Engineer: The target is AllR, an HTH-type transcriptional repressor from Alteromonadales, and its sequence is MTNPLKRIQSVERAFSLLEAIAQLGGSARLNQLVEYCELNKTTAHGLLNTLVNLGYAERSETHYTLGARLTTLSEPINFQHQQIRVRFQSI
The starting binder, a 68-residue minibinder, is PSEEDREELRELWIRVLRESREEALERLLAGGADPDNDAAIIEAGLEIFRPRARVALEELRERRRRAS

Predicted complex (target, then binder):
């Protein structure tokens, strides 16, 4: 039986992890995210895996960045889409 | 890109994520129907975030054009 408050908490924590990546300069290590969000490591790692699987985060070596589902939001409307996503993601 | 530009973008992300989180939580509390797994709930909440992020990014680009 799943506690509704725990499911809402999972959504809150997922958003907090994405916010933390942005706050930490667009790229962050697991330990930085754990410390920033005040989550235990197992919880943070599981949520980050979920975010990676959904395309909202991306894992590269030892760092997490914002995923393609977010970077495609920065695509310009008038067809010059190739470079803006890359520039935004590198912040 | 200037440090002010990077800071402004970072603050935009923080604001949009925070506002979207609050609305996502409100909708989940009000909606009644929810899936049994965390991934589905997280995805549902983030679908509120995506259009808000797009609008906010376009507004930031507009402000930067006027400022330059």
């Amino acid at each position: 039986m799943t506690n509704p408050l725990k499911r809402i908490q999972s959504v809150e924590r997922a958003f907090s992890l994405l916010e933390a990546i942005a706050q930490l300069g667009g790229s962050a290590r697991l330990n930085q995210l754990v410390e920033y969000c005040e989550l235990n490591k197992t919880t943070a790692h599981g949520l980050l895996n979920t975010l990676v699987n959904l395309g909202y985060a991306e894992r590269s070596e030892t760092h997490y960045t914002l995923g393609a589902r977010l970077t495609t939001l920065s695509e310009p409307i008038n067809f010059q889409h190739q470079q803006i996503r890359v520039r935004f993601q590198s912040i | 890109p200037s440090e002010e530009d990077r800071e402004e973008l970072r603050e935009l992300w923080i604001r949009v994520l925070r506002e979207s989180r609050e609305e996502a939580l409100e909708r989940l509390l009000a909606g009644g129907a929810d899936p049994d797994n965390d991934a589905a709930i997280i995805e549902a909440g983030l679908e509120i975030f995506r259009p808000r992020a797009r609008v906010a990014l376009e507004e930031l680009r507009e402000r930067r054009r006027r400022a330059s």
Every structure and binding effect discussed here is a computed estimate, not a measurement, and would need experiments to confirm it.

Engineer: The first candidate carries two substitutions, A24W and R54I. In the starting design, A24 on helix 1 packs against the target's F15, and R54 on helix 2 only grazes the target's L73. Would swapping the working design for this candidate improve our predicted hit against the target?

Analyst: No, a predicted setback, so the working design stays as it is. Neither W24 nor I54 settles into a position the model trusts. Tryptophan is far larger than alanine, so crowding near F15 is a plausible cause, but the two changes came together and can't be separated.

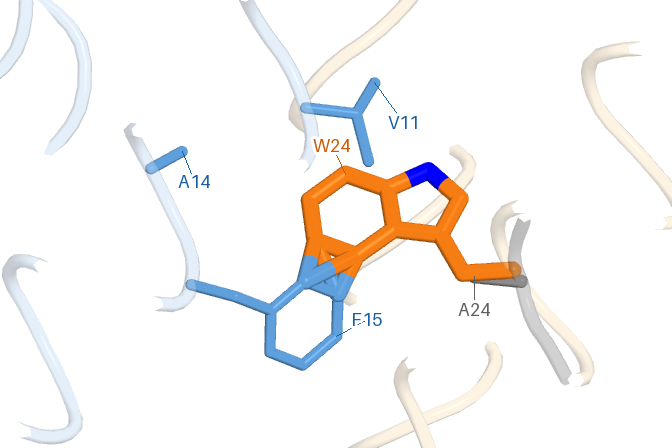
The binder's A24W substitution, with the old side chain in gray, the new one in orange and the target's V11, A14 and F15 in blue. Only one of the repeated predictions is pictured each time, with dashes for its possible hydrogen bonds; the text goes by what most predictions agree on, which may be fewer bonds.

Engineer: Next come L28R and L57K. L28, on helix 1, packs on the target's V11, while L57, on helix 2, packs on the target's S74. Does this candidate bind the target more tightly than the working design does?

Analyst: No, less tightly by prediction, and the working design is kept. Neither new side chain is placed reliably. Both substitutions trade a greasy side chain for a positively charged one, and at position 28 that probably costs contact with the hydrophobic V11. How much each contributes is unknown.

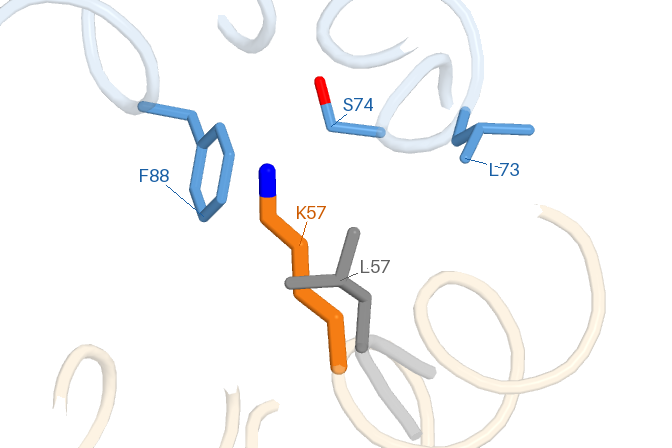
The binder's L57K substitution, laid onto the earlier design's pose, near the target's L73, S74 and F88.

Engineer: Now a single substitution, I41V. I41 is on helix 2 and packs on the target's R7 and V11. Tag this candidate with one of: better, worse, tie.

Analyst: Tie, as predicted, so it isn't carried forward. V41 still packs on both R7 and V11. The hydrogen bond from the binder's P35 backbone to R7 disappears, with no visible penalty. Valine is only slightly smaller and just as greasy, which probably explains why so little changes.

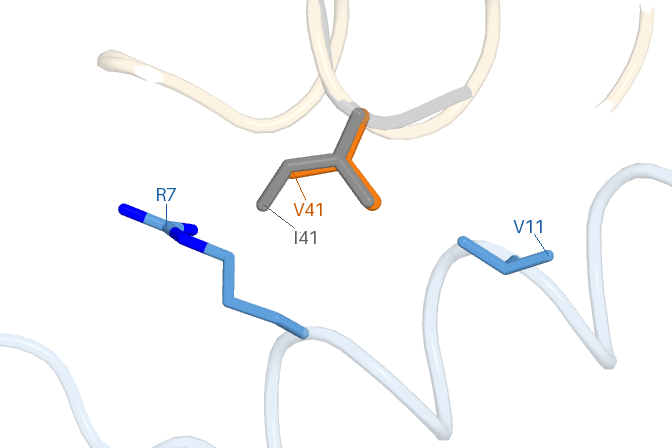
The binder's I41V substitution beside the target's R7 and V11.

Engineer: The next candidate combines D38S, I42V and F49E, all on helix 2. D38 makes slight contact with the target's R7 and S10, I42 packs on V11, A14 and L54, and F49 packs on F15 and L70. Claim: this candidate is a better binder than the working design. Agree or disagree?

Analyst: Disagree; it is predicted to bind worse, and the working design stands. None of the three new residues has a dependable position. The likeliest problem is E49, which puts a negative charge where a large aromatic ring had met the hydrophobic F15 and L70, but the candidate doesn't test that substitution alone.

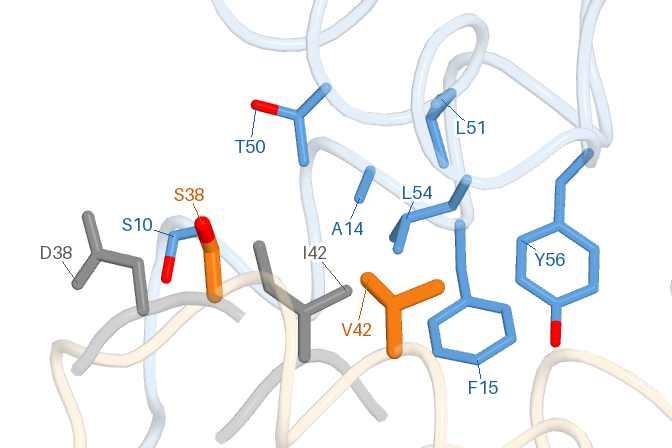
The binder's I42V and D38S substitutions near the target's S10, A14, F15, T50, L51, L54 and Y56.

Engineer: Next are P35E, I41Q and E58R. P35 is in the loop between the helices, where its backbone hydrogen-bonds to the target's R7. I41 packs on R7 and V11, and E58 has no steady contact with the target. Is this candidate worth pursuing for binding?

Analyst: Yes, it is predicted to bind better, and it becomes the working design. E35 makes light contact with R7, Q41 keeps its packing on R7 but gives up V11, and R58 still touches nothing steadily. Elsewhere, L28 gains packing on the target's I8, while L25 loses V11. A negative charge at position 35 may suit the positively charged R7, though the gain can't be assigned to any one substitution.

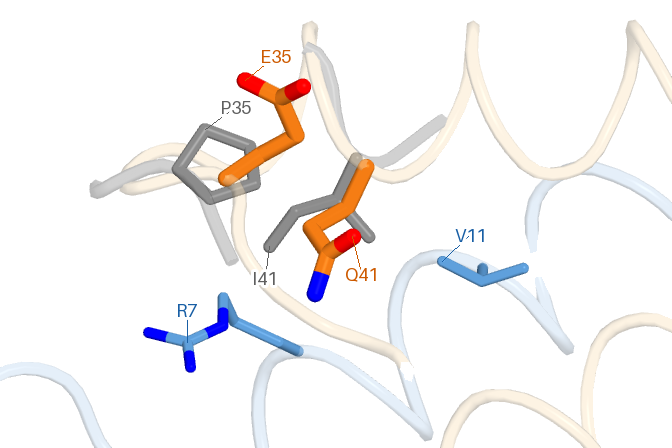
The binder's I41Q and P35E substitutions beside the target's R7 and V11.

Engineer: From that new working design, the candidate is P1I with R54N. P1 has no steady contact, and R54 still only skims the target's L73. Does this pair leave the predicted binding affinity intact?

Analyst: Yes, predicted affinity is intact, and the pair isn't adopted. N54 packs on L73 and its side chain hydrogen-bonds to the backbone of S74, while I1 remains free of the target. I42 also picks up packing on S10. These extra contacts bring no predicted gain, and the contacts don't say why.

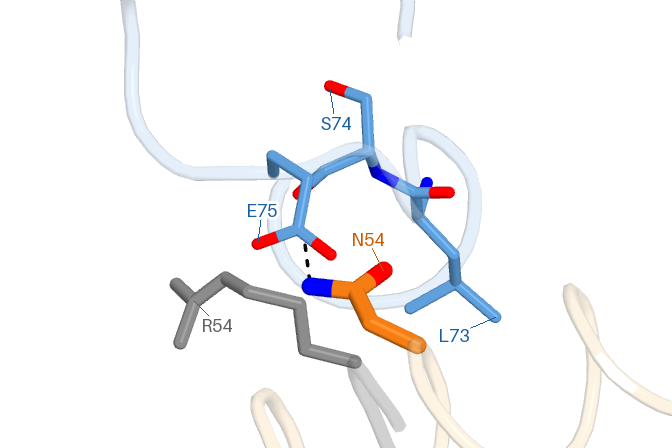
The binder's R54N substitution near the target's L73, S74 and E75.

Engineer: L46M is next, on its own. L46 sits on helix 2 and packs on the target's F15, L18 and Y56. Would swapping the working design for this candidate improve our predicted hit?

Analyst: Yes, a predicted improvement, and M46 is carried forward. Methionine keeps all three contacts. Around it, E43 gains packing and a hydrogen bond with Y56, and F49 packs on F15, but E47 loses its salt bridge with the target's R69, I42 loses V11 and E43 loses L54. With gains and losses this mixed, the contacts don't clearly explain the result.

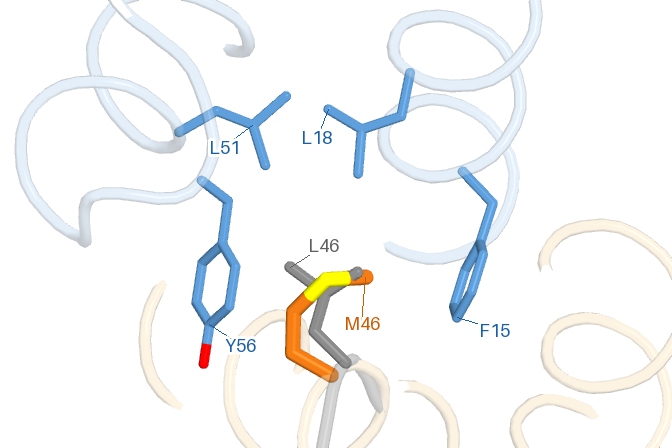
The binder's L46M substitution among the target's F15, L18, L51 and Y56.

Engineer: The next candidate has L17T and L57F. L17, on helix 1, packs on the target's F15, L18 and E19; L57 packs on L73 and S74. Does it bind the target more tightly than the working design does?

Analyst: No, far less tightly by prediction, so the working design is unchanged. T17 keeps only F15, while F57 holds both L73 and S74. R10 gains a hydrogen bond to the target's Q23 but loses its packing on A22, and W13 reaches F88. Threonine is smaller and more polar than leucine, so lost greasy contact at position 17 is a reasonable suspect, though L57F may also contribute.

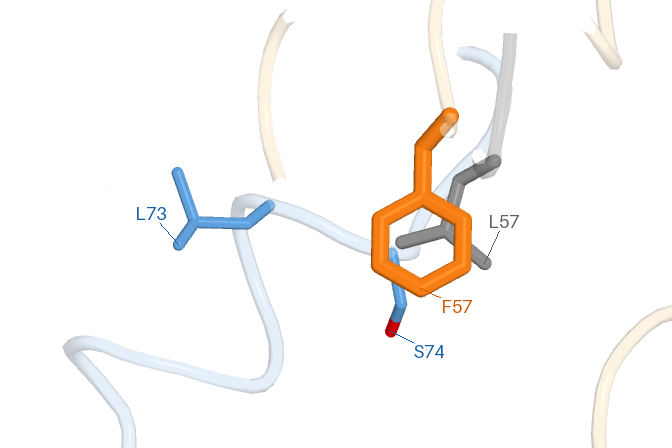
The binder's L57F substitution beside the target's L73 and S74.

Engineer: Now I14Y, L17F and I42Y together. I14 packs on the target's E19 and Q23, L17 on F15, L18 and E19, and I42 on A14, T50 and L54. Tag this candidate: better, worse or tie?

Analyst: Worse, and by a large predicted margin; nothing is carried forward. None of the three aromatic side chains finds a trustworthy position. Each is bulkier than the residue it replaces, so the interface may lack room for them, but the candidate can't show which one matters most.

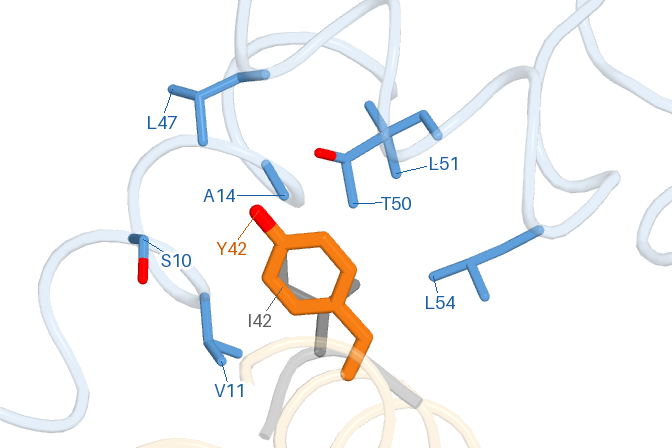
The binder's I42Y substitution near the target's S10, V11, A14, L47, T50, L51 and L54.

Engineer: E43K and L57V make up the next candidate. E43 hydrogen-bonds to and packs on the target's Y56 and forms a salt bridge with R69. L57 packs on L73 and S74. Claim: this candidate is a better binder than the working design. Agree or disagree?

Analyst: Disagree; it's predicted to be about equal, so the working design stays. K43 loses its contacts with Y56 and R69 and packs on L54 instead, while V57 keeps L73 but not S74. L9 gains S74, F49 gains Y56, and I42 loses L54. Losing a salt bridge might be expected to hurt, and the contacts don't settle why the result is level.

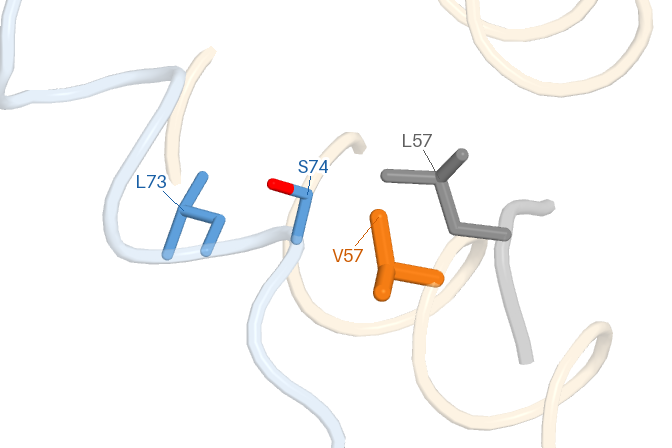
The binder's L57V substitution beside the target's L73 and S74.

Engineer: Next, L28Y and E43D. L28 packs on the target's I8 and V11, and E43 has the same Y56 and R69 contacts as before. Is this candidate worth pursuing for binding?

Analyst: No, it is predicted to bind worse, and the working design is retained. Y28 keeps I8 but loses V11. D43 preserves the hydrogen bond to Y56 and the salt bridge with R69, yet no longer packs on Y56, which fits its shorter side chain. R50 also loses Y56. New contacts from L9 to F88 and from W13 to T71 and I91 evidently don't compensate, and the two substitutions share the blame.

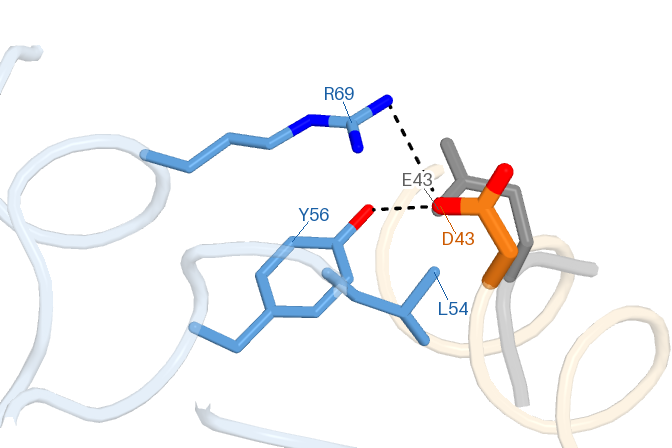
The binder's E43D substitution near the target's L54, Y56 and R69.

Engineer: The next pair is D38P and A39E, at the start of helix 2. D38 hydrogen-bonds to and packs on the target's S10, and A39 lightly touches T50 and L54. Does the pair leave predicted binding affinity intact?

Analyst: No, predicted affinity actually increases, and the pair joins the working design. P38 retains only a faint contact with S10, while E39 packs on T50. Away from the changes, R21 gains a salt bridge with the target's E12. The longer side chain at position 39 probably gives it more reach, but the two effects aren't separated.

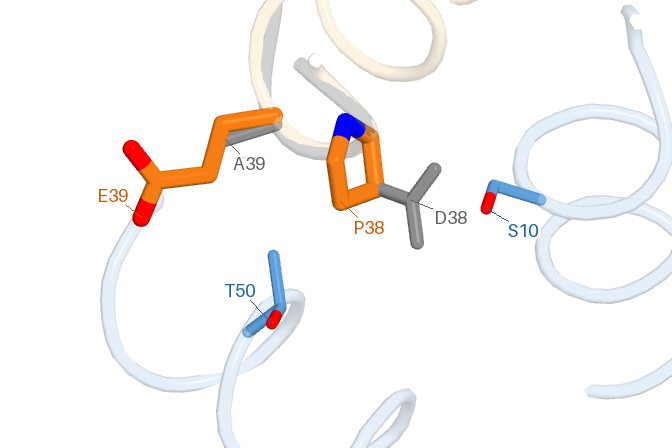
The binder's A39E and D38P substitutions beside the target's S10 and T50.

Engineer: Now L17V, F49Y and L57M. L17 packs on the target's F15, L18 and E19, F49 on F15 and L70, and L57 on L73 and S74. Would swapping the working design for this candidate improve our predicted hit?

Analyst: No, a large predicted setback, so the working design holds. All three new residues lack a reliable position. V17 is shorter than leucine and Y49 adds a polar group beside hydrophobic F15 and L70; either could hurt, but nothing here isolates them.

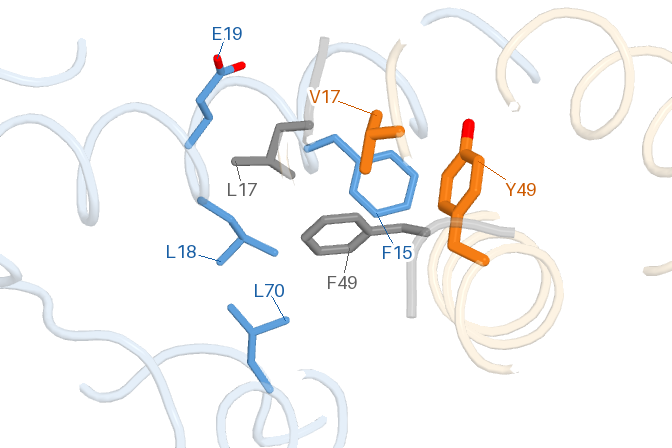
The binder's L17V and F49Y substitutions near the target's F15, L18, E19 and L70.

Engineer: L17M comes with M46L, which returns position 46 to its starting residue. L17 packs on the target's F15, L18 and E19, and M46 on F15, L18 and Y56. Does this candidate bind the target more tightly than the working design does?

Analyst: Yes, more tightly by prediction, and it becomes the working design. M17 packs on F15 and L70, while L46 keeps all of M46's contacts. W13 gains packing on A22 and a side-chain hydrogen bond to the backbone of L70. Q41 now packs on R7 but loses its hydrogen bond to that residue's backbone, and R10 and E35 each lose a contact. Both new side chains stay greasy and similar in size, which plausibly suits this surface, but the credit is shared.

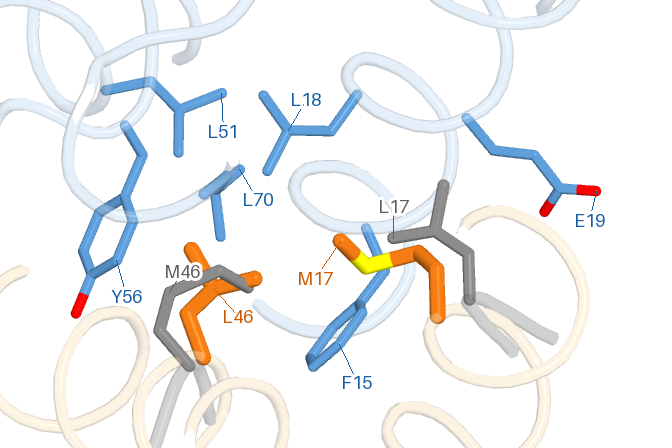
The binder's M46L and L17M substitutions among the target's F15, L18, E19, L51, Y56 and L70.

Engineer: The next candidate has D34E and R50E. D34, in the loop, has no steady contact. R50's side chain hydrogen-bonds to the backbone of the target's R69, although its positive charge lies close to that residue's own. Tag this candidate: better, worse or tie?

Analyst: Worse, by a wide predicted margin, and it is set aside. E34 still touches nothing steadily. E50 forms a salt bridge with R69 and both packs on and hydrogen-bonds to Y56, so opposite charges now meet. Yet W13 loses its hydrogen bond to L70, M17 swaps L70 for L18, and I14 loses A22. Those losses may matter, but they don't fully explain so large a drop.

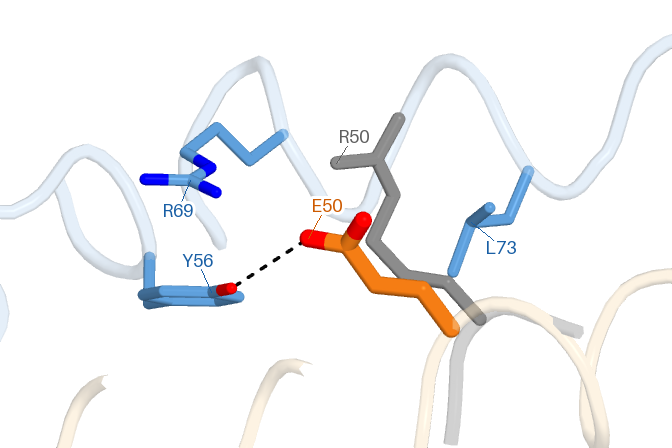
The binder's R50E substitution, in the candidate with D34E, near the target's Y56, R69 and L73.

Engineer: R50E appears again, now with L25I and E26R. L25 packs on the target's E12, E26 has no steady contact, and R50 has the R69 contacts just described. Claim: this candidate is a better binder than the working design. Agree or disagree?

Analyst: Disagree; it is predicted to bind far worse, and the working design remains. I25 packs on both I8 and E12, and R26 stays clear of the target. This time E50 packs on L73 without a salt bridge to R69. W13 again loses its hydrogen bond to L70, and M17 again moves from L70 to L18. Losing R50's hydrogen bond to R69's backbone is a possible common cause, though both candidates carry other changes.

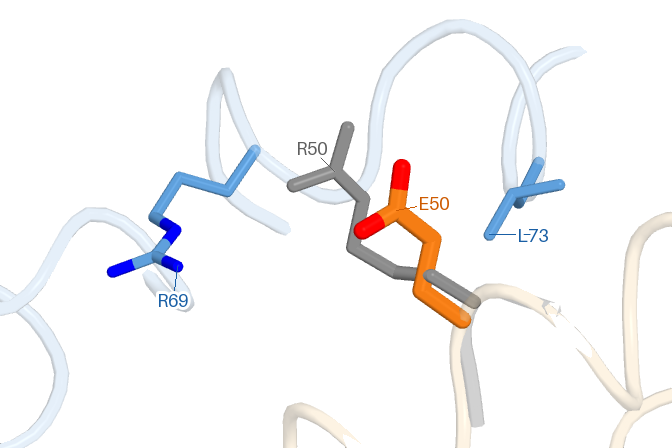
The binder's R50E substitution, in the candidate with L25I and E26R, beside the target's R69 and L73.

Engineer: Next are R10K, E35L and L46Y. R10 lightly touches the target's A22 and Q23, E35 grazes R7, and L46 packs on F15, L18 and Y56. Is this candidate worth pursuing for binding?

Analyst: No, it is predicted to bind far worse, and the working design is kept. None of the three replacements has a dependable position. Tyrosine is bulkier and more polar than leucine, so Y46 may fit poorly among F15, L18 and Y56, but the others could contribute too.

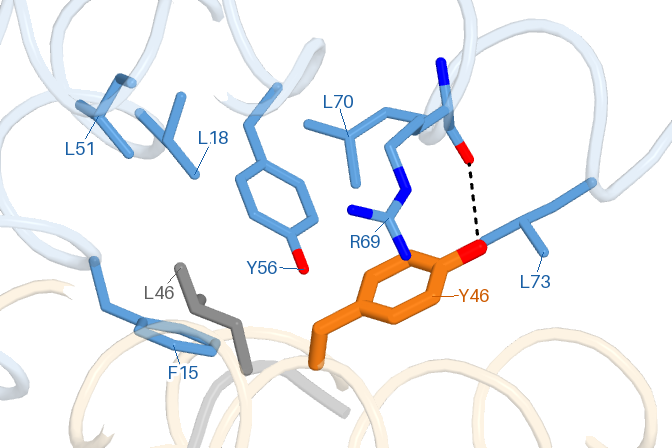
The binder's L46Y substitution near the target's F15, L18, L51, Y56, R69, L70 and L73.

Engineer: That was the last candidate. Which design finishes on top?

Analyst: The one with L17M and M46L, predicted to bind far better than the start. Relative to the start, it carries L17M, P35E, D38P, A39E, I41Q and E58R, and its sequence is PSEEDREELRELWIRVMRESREEALERLLAGGADEDNPEAQIEAGLEIFRPRARVALRELRERRRRAS

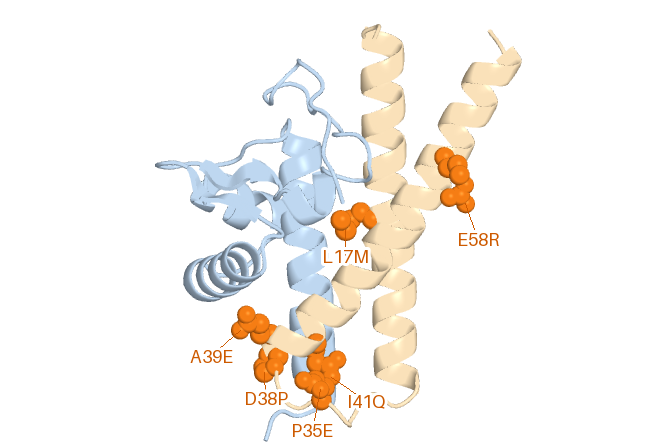
The whole final complex, with the target in pale blue, the binder in pale orange and the side chains that differ from the start as orange spheres.

Engineer: So what does this target want from a binder?

Analyst: The predictions favor a greasy core framed by charges. On the binder, W13 covers the target's A22, L66 and L70, L46 meets F15, L18 and Y56, and F49 packs on L70. Position 17 does best with leucine or methionine; threonine, phenylalanine and valine all appear in far weaker candidates, though never alone. Position 46 accepts leucine or methionine, while tyrosine there came with a large drop, again in company. I42 and L28 also favor staying greasy and unchanged, since every candidate altering them fares worse, always alongside other substitutions.

Around that core, charge matching looks useful: R18 and R21 face the target's acidic E12 and E19, E43 and E47 face R69, and R61 faces E75. It isn't a strict rule, because E43K with L57V comes out level, and R50E is in two far weaker candidates even though one gains a salt bridge. The predictions favor keeping R50. Position 41 is more forgiving, with valine alone costing nothing and glutamine part of an improvement.

The things to avoid are charges in the greasy core, oversized aromatics in places held by smaller side chains, and judging a substitution by its new contacts alone.